# Reshaping a nanobody against a Nif11 domain-containing protein

The starting design is a 120-residue nanobody (VHH) with no reliably predicted way of sitting on its target, a Nif11 domain-containing protein from Bacteroidota. All structures and binding outcomes here come from computation, and none has been measured.

Target sequence, possibly one domain of the protein: MAIDKAITFVKRATSESDFRKACYRAPSRESLLEEKGFTEVEFDDAINMQLVKCQTYEQAEVYQQIRMWFLSL

Starting nanobody: QGQLVESGGGLVQPGGSLRLSCADAGSFSSAASLGWYRQAPGKERELVARIMILGDIDYADFVKGRFTISRDNAKSTLYLQMNSLKPEDTAMYYCAKKEVISPYSAVDYWGQGTRVTVSA

Folding the sequences together gives this model.
Amino acid sequence: MAIDKAITFVKRATSESDFRKACYRAPSRESLLEEKGFTEVEFDDAINMQLVKCQTYEQAEVYQQIRMWFLSL
Amino acid sequence: QGQLVESGGGLVQPGGSLRLSCADAGSFSSAASLGWYRQAPGKERELVARIMILGDIDYADFVKGRFTISRDNAKSTLYLQMNSLKPEDTAMYYCAKKEVISPYSAVDYWGQGTRVTVSA
């Protein structure tokens, strides 16, 4: 499912600086999503799935920052 | 147009150093990235260095450890410390800001540029 790809993307973006840098160099966010095989809606769903699992404000802040990073691409 | 003002350019000999500054009359708090680009005559504008929203720093390959990007949040100022300068670094240097809420552009605001000339 495409949601599984979005979840993997979110996890890599959270933990891997080189992964984030490579994404930022893509020609556009639309082309990156096409390459990775998921939609912006599926990205948002993946973020929300991670947020539901958070036990602290600090954990949740990480995913809010990843959301903001994704919007900046 | 943002309100980005570069300074610190000039004429310097090979091997010399310069520190470029970029003051933002607005706020850095909304920036997705802050960076330096350069353009030599007859060439396309190219990334030199940028600081991204999560604190990642991305240097162009040609920098090879010679330049260091930094920021002073209290002064809303971005810096580029340029060491071991070479004639090939001669270019117009531009400060650049990307806003978070602008998903269709690599840079939203450019400064007017500061000239760096490295000559023997």

Residues are numbered sequentially along each chain, not by an antibody scheme. Each step mutates the template, meaning the best nanobody so far, in its binding loops CDR1, CDR2 or CDR3.

## Step 1: I57Q/V100I

What happens with a polar glutamine in CDR2 and a slightly larger branched residue in CDR3?

Result: Predicted affinity is about the same. Neither version settles convincingly on the target, so there are no contacts to compare, and the starting design remains the template.

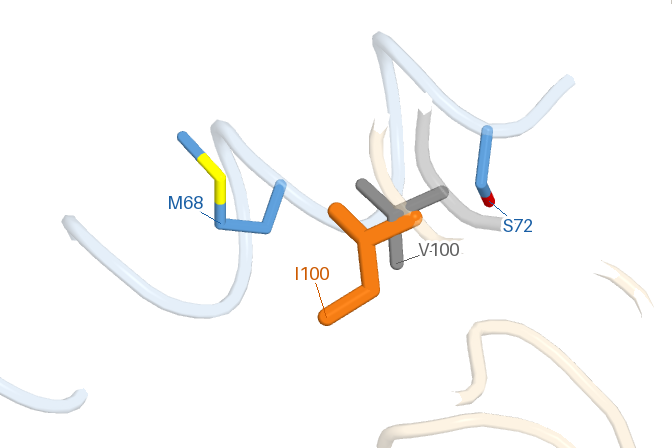
V100I near target M68 and S72, with the old side chain gray, the new one orange and target residues blue. Only one of the repeated predictions is pictured each time, with dashes for its possible hydrogen bonds; the discussion ignores those that don't recur across predictions.

## Step 2: L54I/D58G

How does CDR2 respond to exchanging leucine for its isomer and aspartate for glycine?

Result: The variant is a poorer predicted binder and is dropped. Glycine removes a charge and loosens the backbone, but without a dependable pose or separate mutations, the cause stays open.

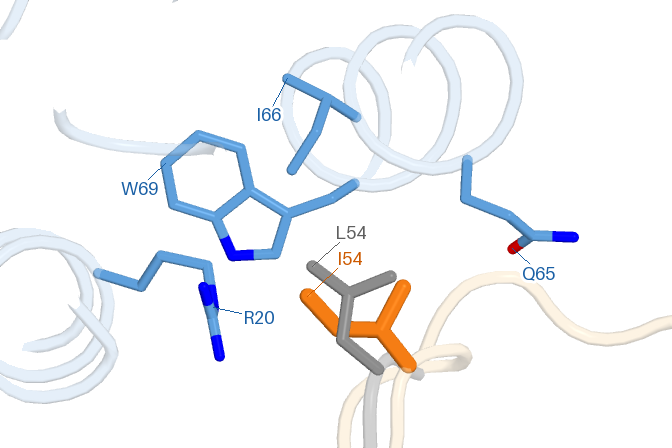
L54I with target R20, Q65, I66 and W69.

## Step 3: L54Y/V100F

What if aromatic rings replace aliphatic side chains in both CDR2 and CDR3?

Result: The pair is expected to reduce affinity. Rings offer more surface to bury, yet the nanobody still finds no clear placement, and the template stays.

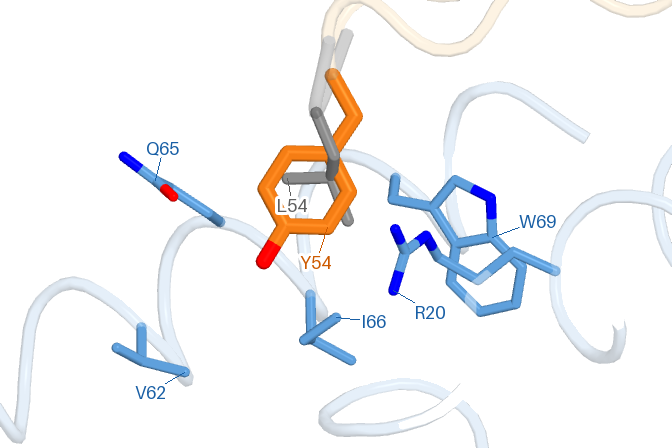
L54Y among target R20, V62, Q65, I66 and W69.

## Step 4: Y104G

Does it matter if this CDR3 tyrosine loses its whole side chain?

Result: Expected affinity hardly moves, and the mutation is not kept. The pose is still uncertain, but the outcome suggests that the tyrosine contributes little here.

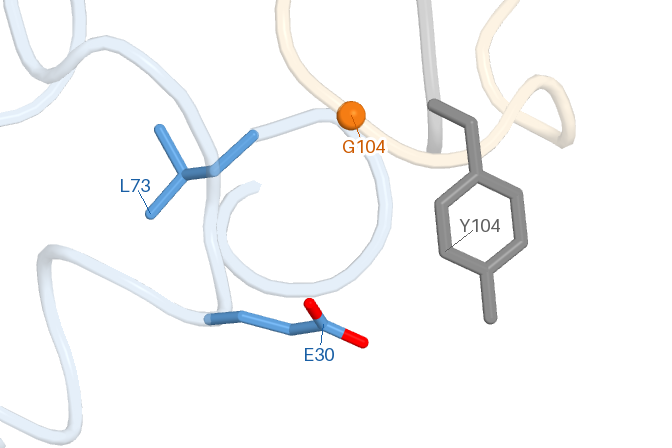
Y104G with target E30 and L73.

## Step 5: Y104F

What about keeping that ring and removing only its hydroxyl?

Result: This is an equivalent predicted binder, again without a trustworthy pose. Like glycine, phenylalanine points to a tolerant position. The template is unchanged.

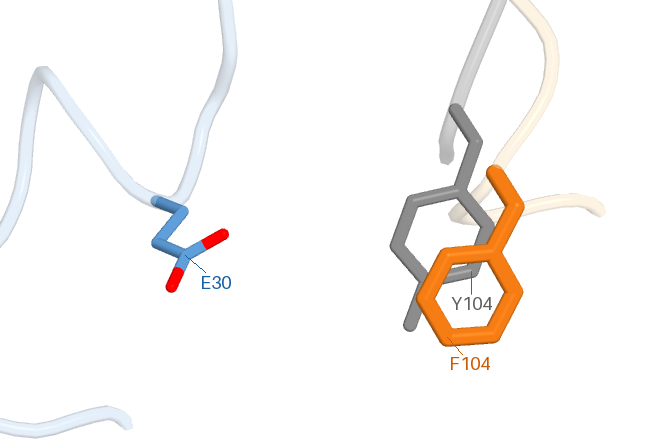
Y104F with target E30.

## Step 6: R50W/Y104H

What follows when a CDR2 arginine becomes tryptophan and the CDR3 tyrosine becomes histidine?

Result: No real change in affinity is predicted, so neither mutation is adopted. With no defined interface, contacts cannot explain why trading a positive charge for a bulky ring matters so little.

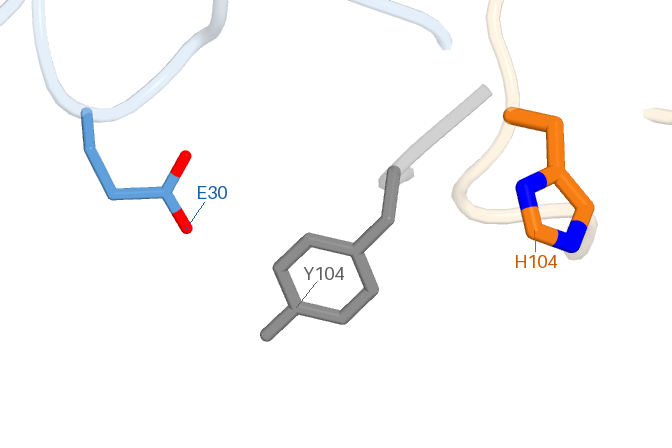
Y104H with target E30.

## Step 7: R50K

How does lysine compare with arginine at this CDR2 position?

Result: Lysine makes a poorer predicted binder, and R50 stays. Charge is preserved, and the previous variant tolerated losing it, so charge alone is an unlikely explanation. No reliable pose offers another.

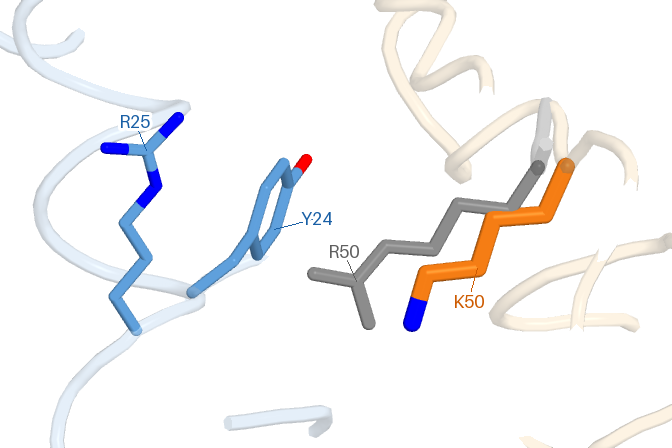
R50K beside target Y24 and R25.

## Step 8: S33V

What does a hydrophobic valine do in place of a small polar serine in CDR1?

Result: Affinity is expected to stay roughly level. The nanobody's position on the target remains unresolved, and the template keeps its serine.

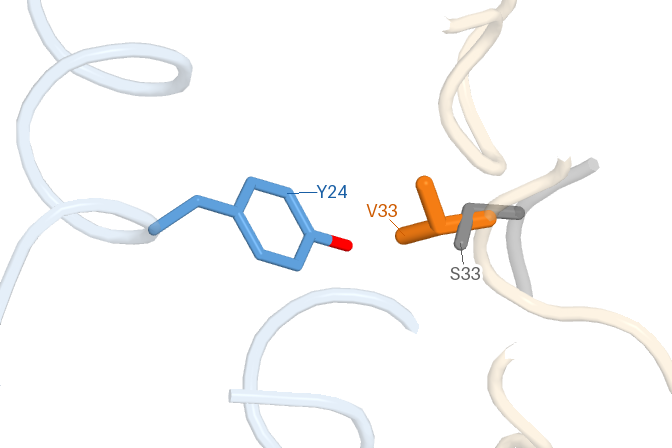
S33V with target Y24.

## Step 9: D56K/P103W

What comes of reversing a CDR2 charge while replacing a CDR3 proline with tryptophan?

Result: Together they are expected to reduce affinity, and both are discarded. Either the charge or an altered loop shape could be responsible, as neither design has a credible placement to inspect.

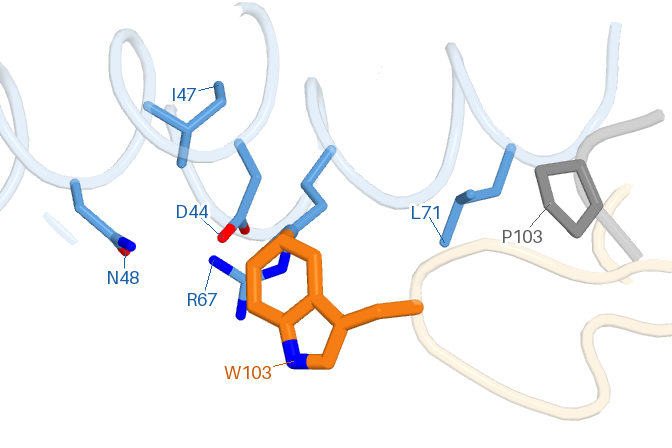
P103W with target D44, I47, N48, R67 and L71, the old binder laid onto the new pose.

## Step 10: I53Y

What happens when a CDR2 isoleucine gives way to tyrosine?

Result: I53Y is expected to enhance affinity and enters the template. The nanobody now has a well-defined pose, in which Y53 hydrogen-bonds to target Q65 and rests against target Q65, M68, W69 and S72.

This helical patch mixes polar and hydrophobic side chains. Tyrosine plausibly suits it by offering both a broad ring for packing and a hydroxyl for hydrogen bonding, neither of which isoleucine has.

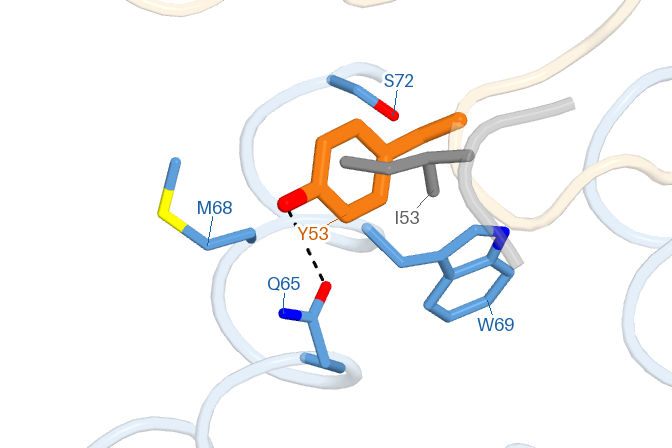
I53Y with target Q65, M68, W69 and S72.

## Step 11: I57L

Does moving a side-chain branch, from isoleucine to leucine, make a difference in CDR2?

Result: The variant is a better predicted binder and becomes the template. Both residues only graze target K21, so contacts do not explain the gain. Leucine branches farther from the backbone and may fit the local conformation more comfortably.

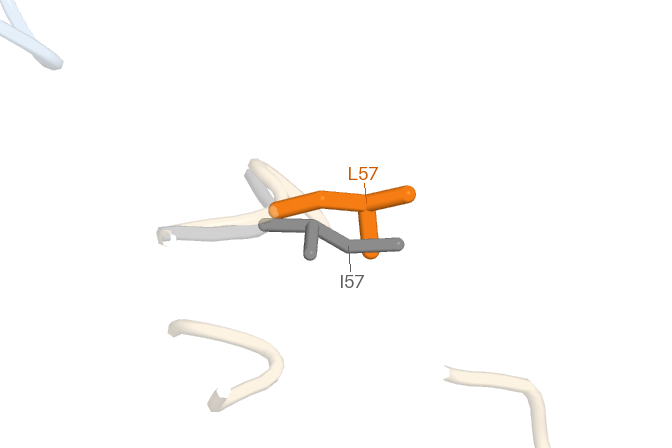
I57L, with no target residue close enough to be drawn.

## Step 12: D58F

What if a CDR2 aspartate is exchanged for phenylalanine?

Result: The exchange is expected to reduce affinity, so D58 stays. The aspartate lies against target Y24 and forms a salt bridge with target R25. Phenylalanine touches both but cannot pair with the charge.

The pose also shifts, bringing binder K98 against target S72 and near the likewise positive target R29. The lost salt bridge and this possible repulsion may both contribute.

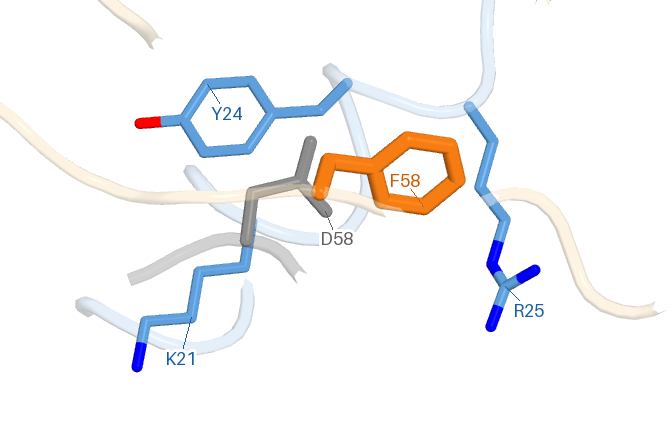
D58F with target K21, Y24 and R25.

## Step 13: M52F/L57I

How does CDR2 fare with phenylalanine for methionine and isoleucine back at position 57?

Result: This is a far poorer predicted binder, and the template stands. F52 meets target Y24 as methionine did, and residue 57 still brushes target K21. Elsewhere, binder Y53 loses its hydrogen bond to target Q65 and binder D58 its packing with target Y24, although binder D56 gains a hydrogen bond to target S17.

The rigid ring may disturb its neighbours, but undoing I57L probably costs something too, so the loss cannot be assigned to either alone.

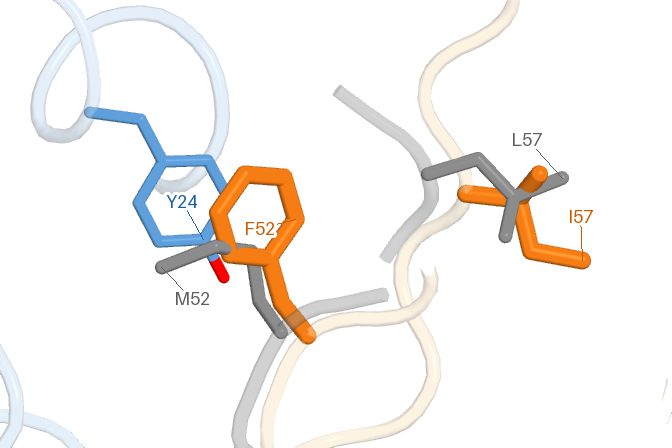
M52F and L57I with target Y24.

## Step 14: A32G/Y104R

What is the effect of glycine in CDR1 combined with arginine in CDR3?

Result: The combination is expected to enhance affinity, and both mutations are carried forward. Residue 32 skims target S72 before and after, while residue 104 has no lasting target contact in either form. The contacts reveal neither the reason nor which mutation matters.

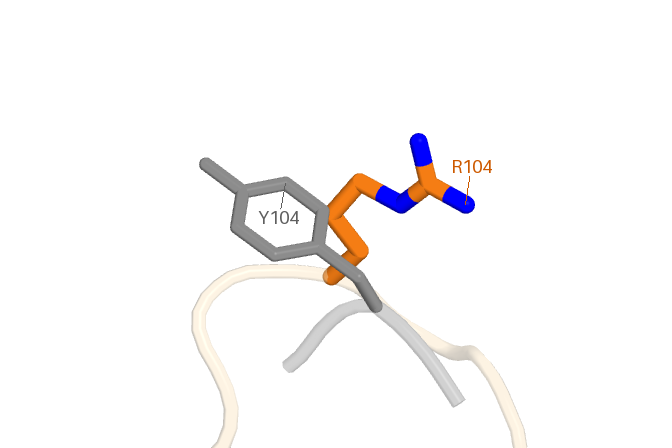
Y104R, with no target residue near enough to appear.

## Step 15: D56Q

What happens when a neutral amide replaces this CDR2 carboxylate?

Result: D56Q is expected to reduce affinity sharply and is rejected. In the template, D56 forms a salt bridge with target R20 and both hydrogen-bonds to and leans on target Y24. With glutamine, the nanobody no longer has a dependable pose, suggesting that the aspartate anchors it.

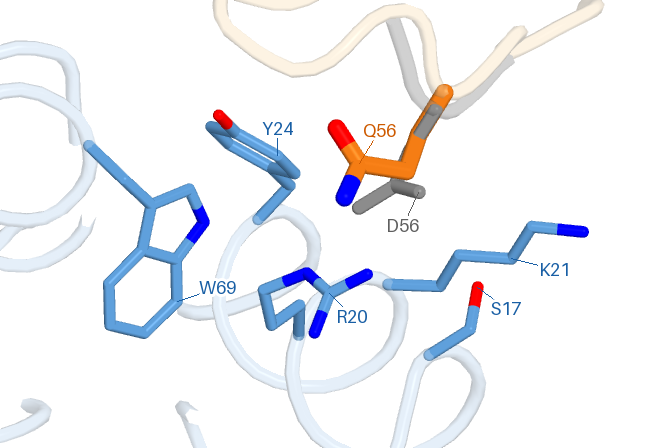
D56Q with target S17, R20, K21, Y24 and W69.

## Step 16: R50W/L54I

How do these CDR2 mutations, each seen earlier with another partner, behave together on the current template?

Result: They give a much poorer predicted binder and are not kept. Binder R50 normally hydrogen-bonds to the backbone of target Y24, and L54 nestles among target R20, Q65 and W69. The variant cannot be placed with confidence, and either mutation could be responsible.

R50W was part of a neutral pair in step 6, perhaps because there was then no settled interface to disrupt.

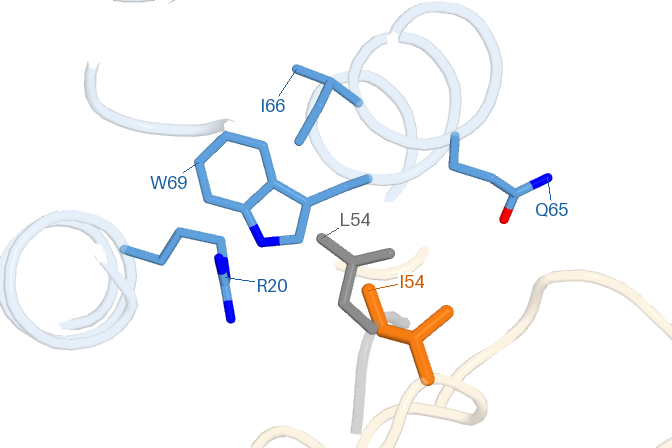
L54I with target R20, Q65, I66 and W69, the variant laid onto the earlier design's pose.

## Step 17: D56E

What if binder position 56 keeps its negative charge but grows by one methylene?

Result: A large reduction in affinity is predicted, and aspartate remains. Glutamate retains the salt bridge with target R20 and the hydrogen bond to target Y24, but lies against target R20 and K21 instead of Y24. Binder Y53 also picks up packing with target S72.

Glutamine and glutamate are both longer than aspartate and both fare badly, so reach probably matters here, and charge alone seems insufficient.

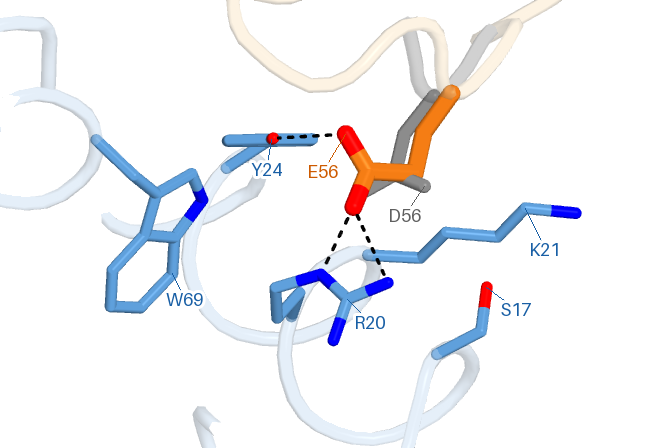
D56E with target S17, R20, K21, Y24 and W69.

## Step 18: S33Q/R104K

What do a longer polar residue in CDR1 and lysine for arginine in CDR3 bring?

Result: The pair yields a better predicted binder and joins the template. Where serine had no stable contact, Q33 hydrogen-bonds to the backbone of target S72. Residue 104 still makes no persistent contact, and binder R50 now sits near the like charge of target R25.

Glutamine's reach is a plausible source of the gain, although neither mutation is tested alone.

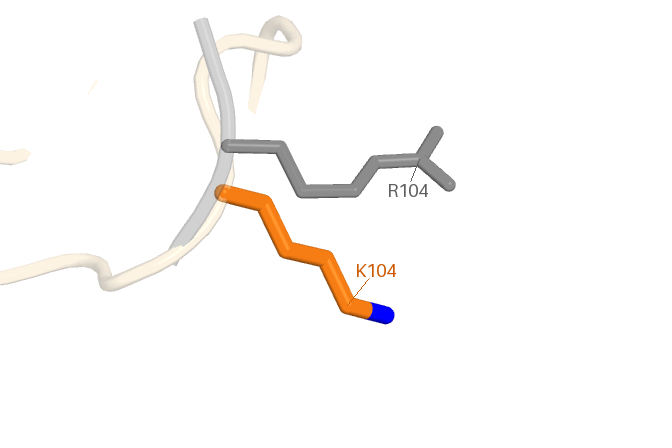
R104K, with no target residue within drawing range.

## The final design

The best design overall comes from step 18 and carries A32G/S33Q/I53Y/I57L/Y104K relative to the start. It is a far better predicted binder than the starting nanobody, though its modelled interface is only moderately certain.

Final nanobody: QGQLVESGGGLVQPGGSLRLSCADAGSFSSAGQLGWYRQAPGKERELVARIMYLGDLDYADFVKGRFTISRDNAKSTLYLQMNSLKPEDTAMYYCAKKEVISPKSAVDYWGQGTRVTVSA

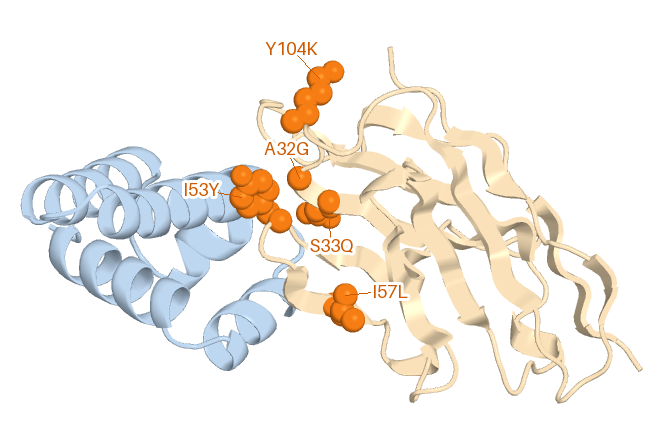
The whole final complex, with the target pale blue, the binder pale orange and side chains that differ from the start as orange spheres.

## What this target wants from a binder

The predictions favor an interface carried by CDR2. Against the target helix bearing Q65, M68 and W69, they favor tyrosine at binder position 53, which both packs and hydrogen-bonds. Beside it, hydrophobic L54 spans target R20, Q65 and W69.

Along the target's R20, Y24 and R25, they favor short acidic side chains: binder D56 pairs with R20 and binder D58 with R25. Both also rest on target Y24, as does the flexible binder M52, while binder R50 bonds to its backbone. Leucine is preferred to isoleucine at binder position 57 despite little contact.

At the target's C-terminal end, the model places long polar side chains on the backbone, with binder Q33 bonding to S72 and binder K98 to S72 and L73. Binder V100 adds hydrophobic contact with target M68.

The predictions argue against lengthening D56, with or without its charge, and against trading the D58 salt bridge for a hydrophobic ring. Aromatics at binder positions 50 and 52 and replacements for L54 also deserve caution, although that evidence comes only from paired mutations.